Scientist: A lone arginine stands out in the largely helical site on our target, antibiotic biosynthesis monooxygenase from Mumia.

The target sequence is: MVVRRCFAQVTLPLSVARVPLPDNGAARRSRARRSPMTINVVALFTVKEGEGPAFESAIATARPAMLAQEGCERYDLQRRVDDDAAYVLLEAYASGDALRQHGSSAEFTELVAAVTDLLAEPMEVLLLRPVGDQQG

The starting nanobody is: QVQLVESGGGLVRPGGSLRLSCAASGSLSDLLVVGWYRQAPGKQRELVARITDRGDTLYADSVKGRFTISRDNAKNAVYLQMNSLKPEDTAVYYCNARRIGDTMTFYWGQGTQVTVSS

Modelled complex:
Amino acid sequence: MVVRRCFAQVTLPLSVARVPLPDNGAARRSRARRSPMTINVVALFTVKEGEGPAFESAIATARPAMLAQEGCERYDLQRRVDDDAAYVLLEAYASGDALRQHGSSAEFTELVAAVTDLLAEPMEVLLLRPVGDQQG
Amino acid sequence: QVQLVESGGGLVRPGGSLRLSCAASGSLSDLLVVGWYRQAPGKQRELVARITDRGDTLYADSVKGRFTISRDNAKNAVYLQMNSLKPEDTAVYYCNARRIGDTMTFYWGQGTQVTVSS
Repeated sequence: MVVRRCFAQVTLPLSVARVPLPDNGAARRSRARRSPMTINVVALFTVKEGEGPAFESAIATARPAMLAQEGCERYDLQRRVDDDAAYVLLEAYASGDALRQHGSSAEFTELVAAVTDLLAEPMEVLLLRPVGDQQG
Repeated sequence: QVQLVESGGGLVRPGGSLRLSCAASGSLSDLLVVGWYRQAPGKQRELVARITDRGDTLYADSVKGRFTISRDNAKNAVYLQMNSLKPEDTAVYYCNARRIGDTMTFYWGQGTQVTVSS
């Protein structure tokens, strides 16, 4: 069964919280929307020797709050097959505005504090848009 | 490239005040968030305060009511006013910034020492 890996359930419009629909007019709603385009994120981490469990715990602890943020559709930590100290965080956001709200959020700010000293080098972040209708 | 330079640290007695400054080499308006973190010897780095490009602030519970973060885009600087300082506030204080553009980039200052002692 492959439906559980279907990114559409994480990024499907039905699971995307509509920006507060009961506002006072279509014109204001149209003006408020910037882009409905998904932003996929790949964050790359190299963790200090022996700090893997602490890093994994920090991400796991933060993850429910990240997924609760409006427009945050994916927040999945992966370990590289070829290097136990190397991790990739797979993220998806419903819009550029959702990504910016995540990046300024209290939850992300606190995660930065929790993980910065566990990293052997600064994280790298790739911001990606799907090509055509291929979900990320 | 953005460079962050902290200043204003030093030695102060309990109950005293210090004002930290974080000067950016690039425009502050390009930065989504600027903030202060601190790290005492042997302890985990912790958030102190941060301010967003829209002026929203966040404070650690341990400093609420004593510390104030502010942003002055004309001077291209972020300030941390620290009042009613306690020995527990002793740490190296780091400025941090986040930019979103075609990637997300993090910048850290080198840190400034704050020591609160009799």

How do they meet?

Colleague: Every structure and binding effect here is computed rather than measured, and numbering is sequential, without an antibody scheme. The binder's CDR loops meet target Arg100, its helical neighbours and a nearby strand, while its framework covers target Thr109 to Asp117.

Scientist: For the first round, true or false: the binder substitution p.Ile100Gln would outperform our reference, the starting design.

Colleague: False, it is predicted to underperform badly. In CDR3, isoleucine rests against target Leu99 and Arg100, which polar glutamine only grazes. Binder Arg54 also ends up near target Arg100, possibly adding repulsion.

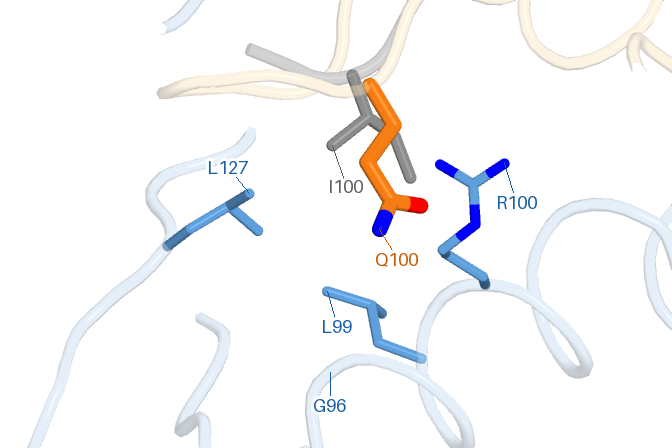
Shown is p.Ile100Gln near target Leu99 and Arg100, with the old side chain gray, the new one orange and target residues blue. These views use one predicted model apiece and draw its polar contacts as dashes; the text goes by what most predictions agree on, which may be fewer bonds.

Scientist: Any binding benefit from p.Arg54Gln/p.Phe106Tyr?

Colleague: None, the pair is a predicted liability. Position 54 in CDR2 has no stable contact either way. In CDR3, tyrosine keeps phenylalanine's contacts with target Phe108 and Met123, but binder Met104 trades target Phe108 for Leu99. Neither substitution can be blamed alone.

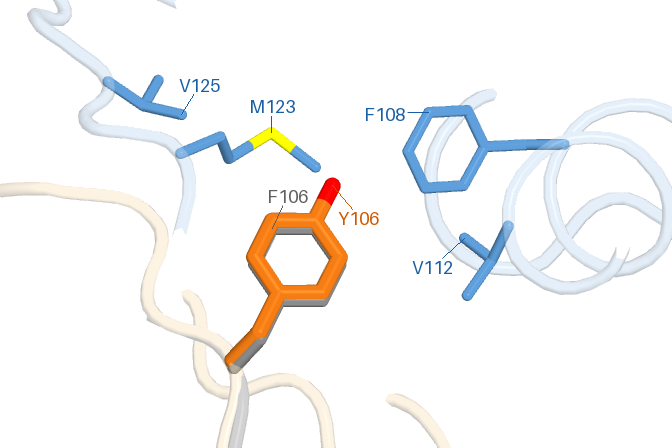
Here p.Phe106Tyr appears with target Phe108, Val112 and Met123.

Scientist: Does p.Leu32Asp/p.Arg98Leu make a better or a worse binder?

Colleague: A better one, as modelled, and the new reference. In CDR1, position 32 exchanges packing against target Gly103 and Ser104 for a salt bridge to Arg100, while binder Asp53 loses its own. In CDR3, Leu98 rests on target Gly103, giving up arginine's hydrogen bonds to Gly103 and Thr109. The pose shifts too, and the credit cannot be divided.

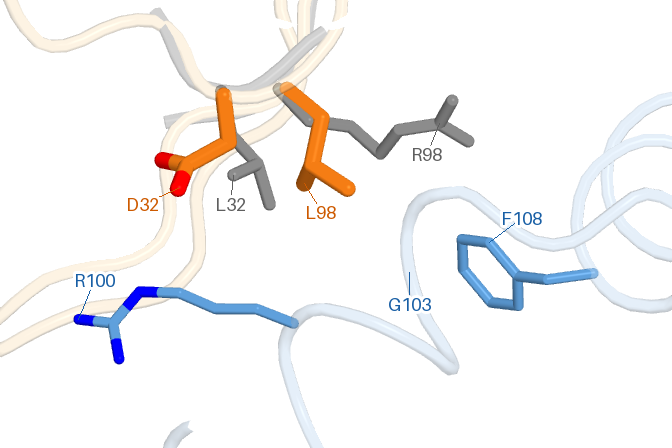
Target Arg100, Gly103 and Phe108 accompany p.Leu32Asp/p.Arg98Leu.

Scientist: Tag p.Met104Leu as better, worse or tie.

Colleague: Worse, by prediction. This CDR3 methionine touches target Phe108, Val125 and Leu127, whereas leucine keeps only Val125. The shorter, branched chain may lack the reach in this pose.

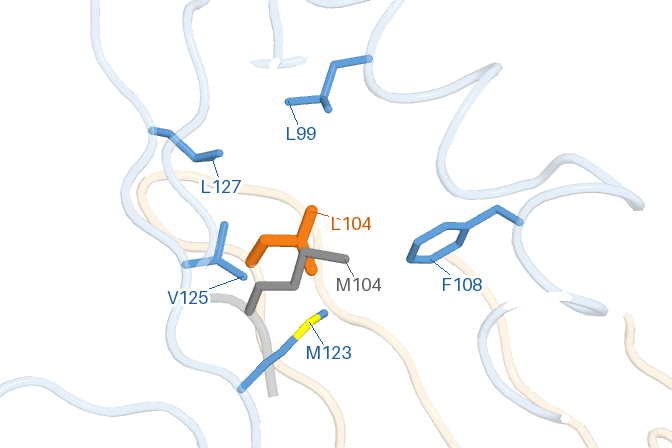
This view shows p.Met104Leu with target Phe108, Val125 and Leu127.

Scientist: Is binding gained or reduced with p.Thr105Ile?

Colleague: Reduced, in the model. The CDR3 threonine just brushes target Phe7, while isoleucine settles against target Thr11 as the pose moves. That added contact doesn't explain the loss.

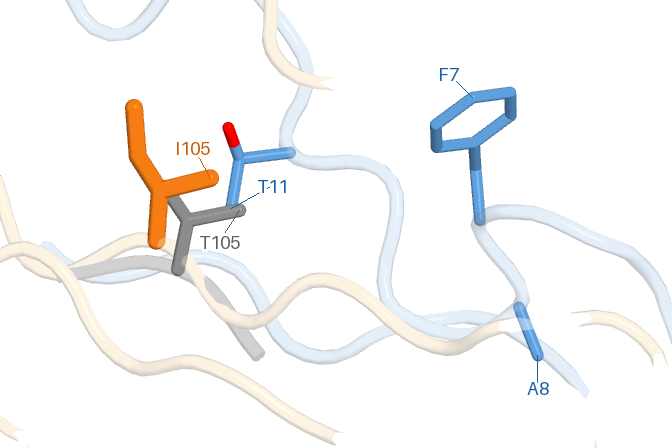
Target Phe7, Ala8 and Thr11 are drawn with p.Thr105Ile.

Scientist: True or false: p.Leu98Ile would beat the reference.

Colleague: False, they are expected to tie, so Leu98 stays. Isoleucine only skims target Gly103 and Phe108, suggesting that leucine's closer fit against Gly103 is dispensable.

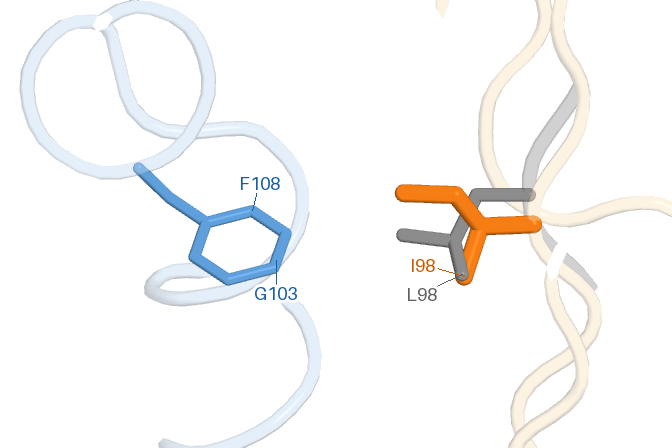
Here p.Leu98Ile appears beside target Gly103 and Phe108.

Scientist: Any benefit from p.Gly101Ser/p.Met104Tyr?

Colleague: None, it's a computed liability. In CDR3, serine, like glycine, hardly reaches target Leu127. Tyrosine keeps methionine's partners and adds target Leu99. The contacts neither explain the decline nor single out either substitution.

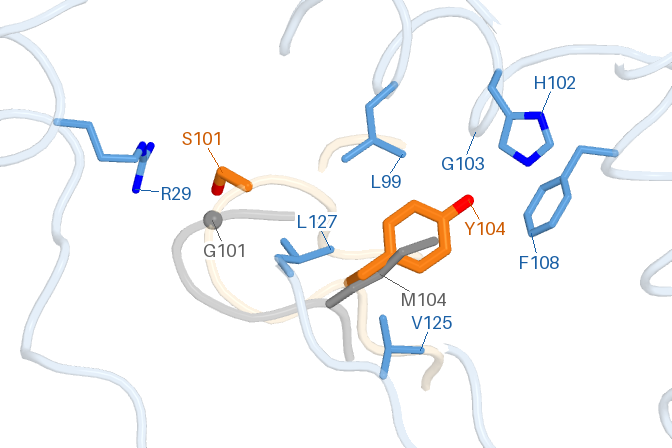
Shown is p.Gly101Ser/p.Met104Tyr with target Leu99, Phe108, Val125 and Leu127.

Scientist: Would p.Asp30Gly leave the binder better or worse?

Colleague: Neither, predicted binding stays comparable. This CDR1 position makes no lasting target contact with or without its acidic side chain. Asp30 is retained.

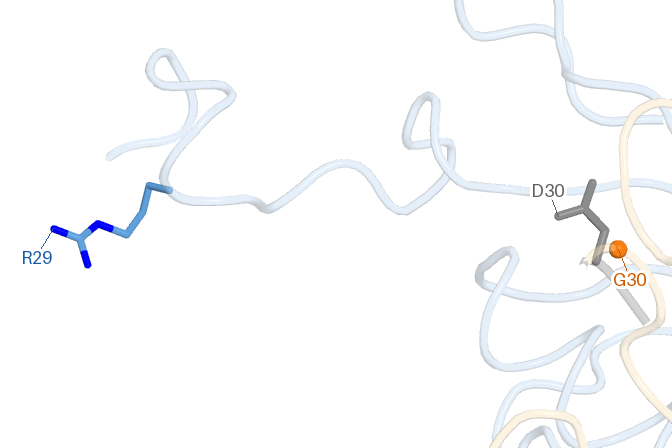
Target Arg29 is drawn with p.Asp30Gly.

Scientist: Better, worse or tie for p.Ile100Glu?

Colleague: Far worse, as computed. Glutamate might seem a partner for target Arg100, but it replaces a nonpolar side chain lying against that arginine and Leu99. No reliable pose emerges, so the new contacts are uncertain.

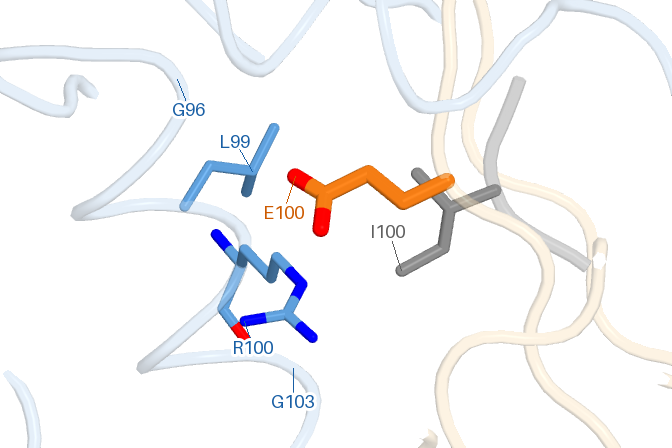
This view shows p.Ile100Glu with target Leu99 and Arg100.

Scientist: Does p.Leu58Val gain or lose binding?

Colleague: It loses predicted binding. Leucine in CDR2 leans on target Ala106, and valine, a carbon shorter, scarcely reaches it. Length probably matters here.

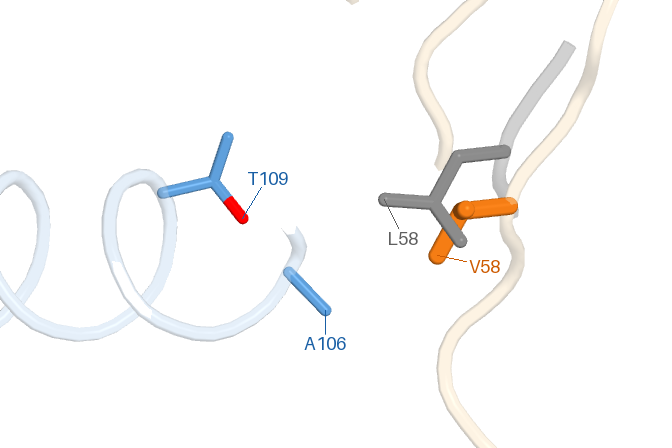
Target Ala106 and Thr109 accompany p.Leu58Val.

Scientist: True or false: p.Val33Lys/p.Gly101Arg would outperform the reference.

Colleague: False, it is predicted to fall far behind. In CDR1, lysine keeps valine's contact with target Ser104 and adds hydrogen bonds to Thr109 and the Gly103 backbone. Binder Arg101 merely grazes target Leu21 and Leu127. Taking charged groups out of water may cost more than those bonds repay, though neither substitution is tested alone.

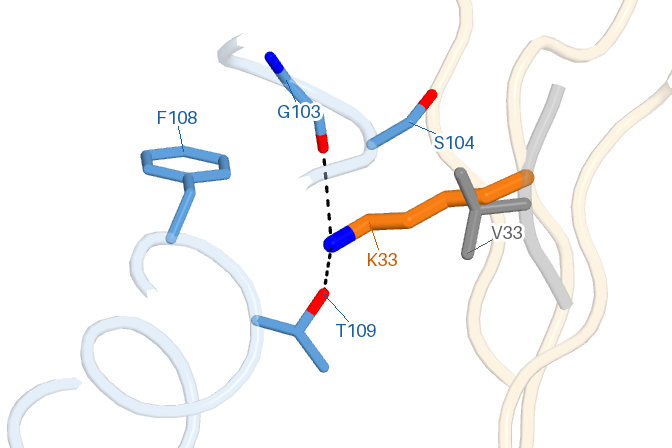
Here p.Val33Lys appears with target Gly103, Ser104 and Thr109.

Scientist: Any binding benefit from p.Arg54Asp?

Colleague: Yes, a predicted benefit, and this becomes the reference. Neither residue holds a steady target contact, but the pose shifts and framework Gln44 gains contact with target Ala113. Negative charge may suit the surroundings of target Arg100 better, although that is only an inference.

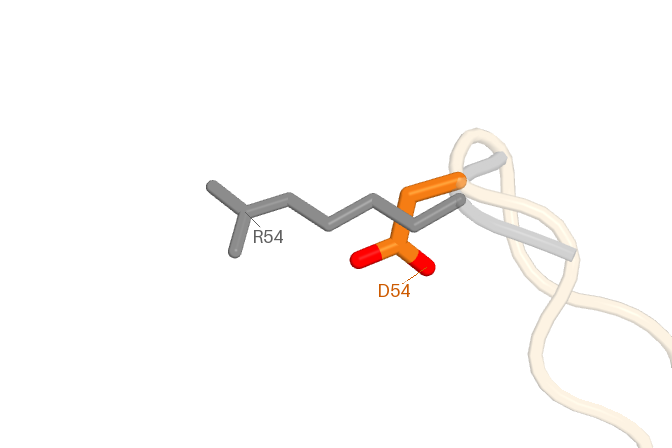
Shown is p.Arg54Asp, with no target residue close enough to draw.

Scientist: Does p.Thr52Glu give a better or a worse binder?

Colleague: A far worse one, in the prediction. The CDR2 threonine lightly touches target Ser104. Glutamate presses against that serine, hydrogen-bonds to it and forms a salt bridge with target Arg100. Those contacts look favorable, so crowding or partial burial of the charge may outweigh them.

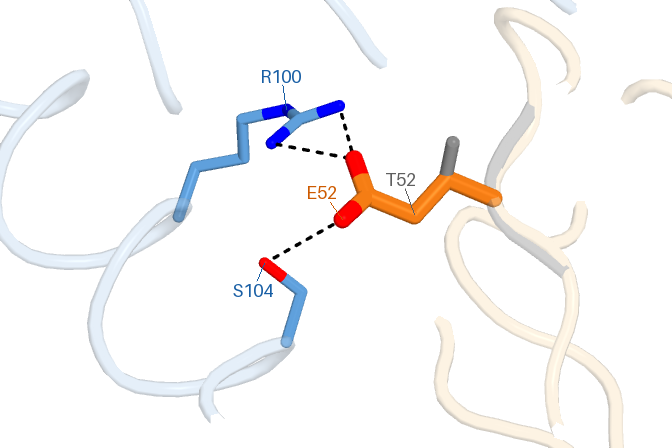
Target Arg100 and Ser104 are drawn with p.Thr52Glu.

Scientist: Which tag fits p.Ile100Ala: better, worse or tie?

Colleague: Worse, by a large predicted margin. Alanine loses target Leu99 and Arg100, and as the pose moves, binder Leu47 and Arg50 lose packing against target Thr109 and Ser104. Together with the glutamine and glutamate rounds, this suggests a need for nonpolar bulk.

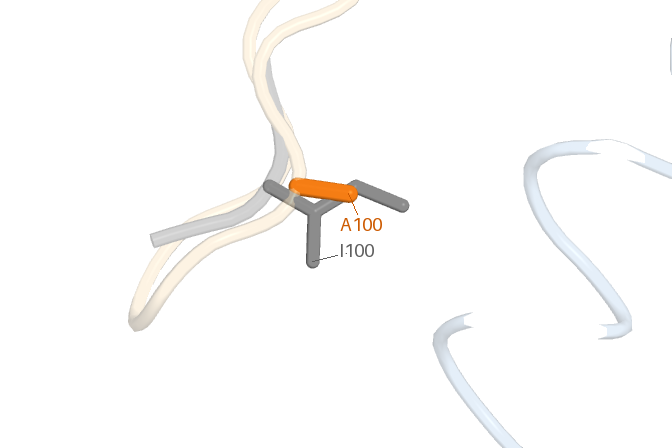
This view shows p.Ile100Ala, with no target residue near enough to include.

Scientist: Is binding gained or reduced with p.Phe106Leu?

Colleague: Gained, as modelled, making this the reference. Leucine keeps the ring's partners, target Phe108, Val112 and Met123. Binder Thr103 regains a hydrogen bond to the target Val125 backbone, lost in the third round, while binder Met104 leaves target Leu127. The smaller side chain may let CDR3 settle differently.

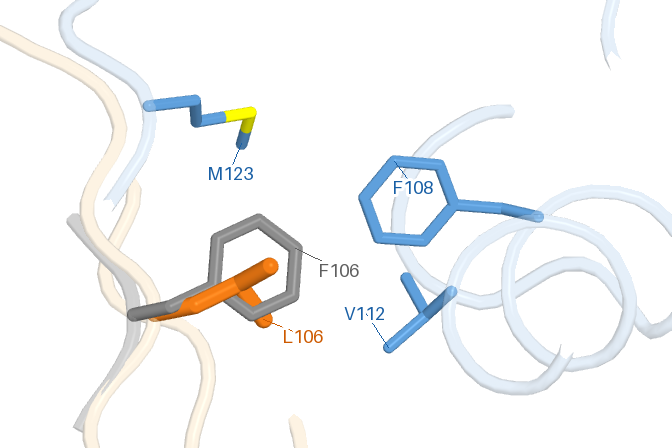
Target Phe108, Val112 and Met123 accompany p.Phe106Leu.

Scientist: True or false: p.Tyr107Phe would bind better than the reference.

Colleague: False, the prediction is a tie. Neither ring at this CDR3 position steadily engages the target, so the hydroxyl seems unimportant. Tyr107 stays.

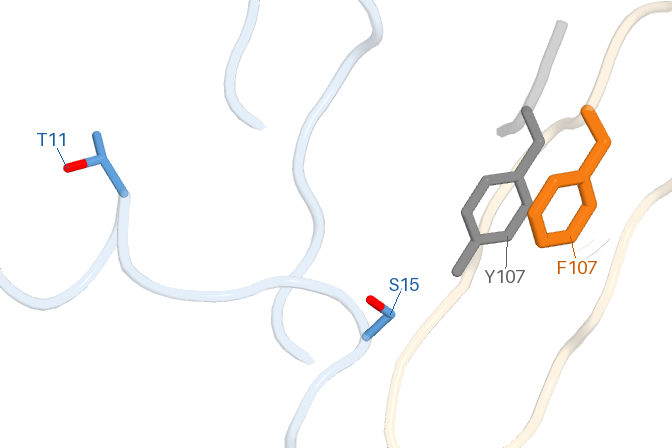
Here p.Tyr107Phe appears with target Thr11 and Ser15.

Scientist: Any benefit from p.Thr52Tyr?

Colleague: None, it's a severe predicted liability. Threonine sits just within reach of target Ser104, while tyrosine yields no trustworthy pose. As with glutamate, there may be too little room.

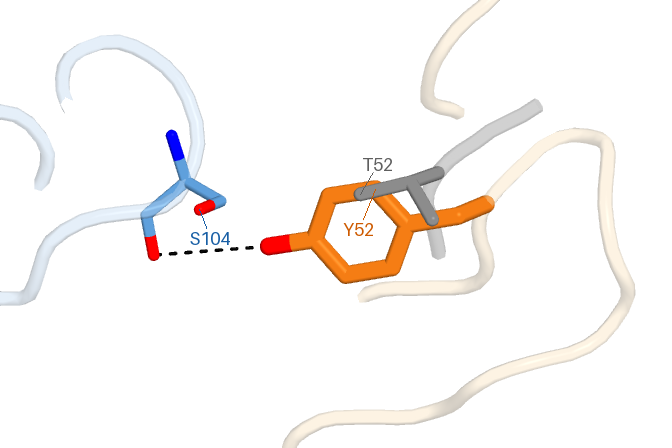
Target Ser104 is drawn with p.Thr52Tyr.

Scientist: On the present reference, does p.Met104Leu make the binder better or worse?

Colleague: Neither, computed binding is comparable, and Met104 stays. Leucine again keeps target Val125 and loses Phe108. This time methionine has no contact with target Leu127 to give up, which may explain why the earlier penalty disappears.

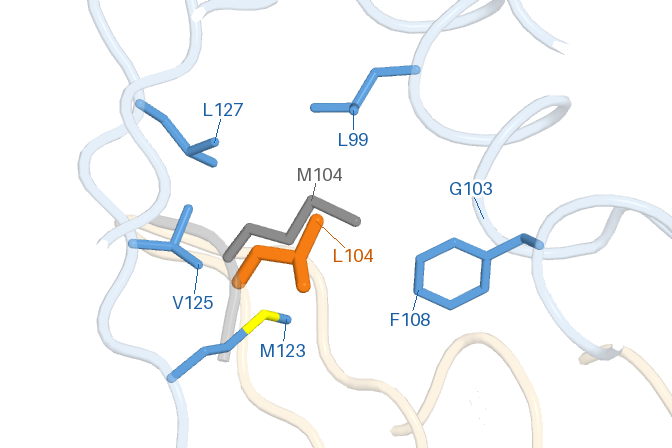
Shown is p.Met104Leu with target Phe108, Met123, Val125 and Leu127.

Scientist: Which design is best overall?

Colleague: The one carrying p.Leu32Asp/p.Arg54Asp/p.Arg98Leu/p.Phe106Leu. It is predicted to bind far better than the start, with a confidently modelled interface.

Its sequence is: QVQLVESGGGLVRPGGSLRLSCAASGSLSDLDVVGWYRQAPGKQRELVARITDDGDTLYADSVKGRFTISRDNAKNAVYLQMNSLKPEDTAVYYCNALRIGDTMTLYWGQGTQVTVSS

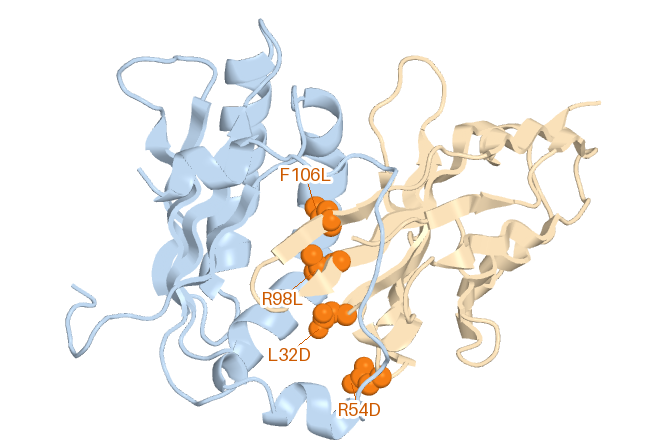
The whole final complex shows the target in pale blue and the binder in pale orange, with side chains that differ from the start as orange spheres.

Scientist: What does this target want from a binder?

Colleague: The predictions favor nonpolar side chains over target Phe108, Val112, Met123 and Val125, supplied by binder Met104, Leu106 and Trp108. Binder Tyr37 and Leu47 cover target Thr109, and binder Leu58 has the length to reach target Ala106. Polar anchors join binder Gln39 and Arg45 to target Asp117, and binder Arg50 and Thr103 to the target backbone at Ser104 and Val125.

In the binder, they also favor Asp54, and Asp32 paired with leucine or isoleucine at 98. Ile100 is strongly preferred over the alternatives tried, although neither it nor Asp32 is among the final pose's steady contacts. The predictions argue against small or polar residues at 100, larger ones at 52, a shorter one at 58, and positive charges added together at 33 and 101, even where new hydrogen bonds or salt bridges appear.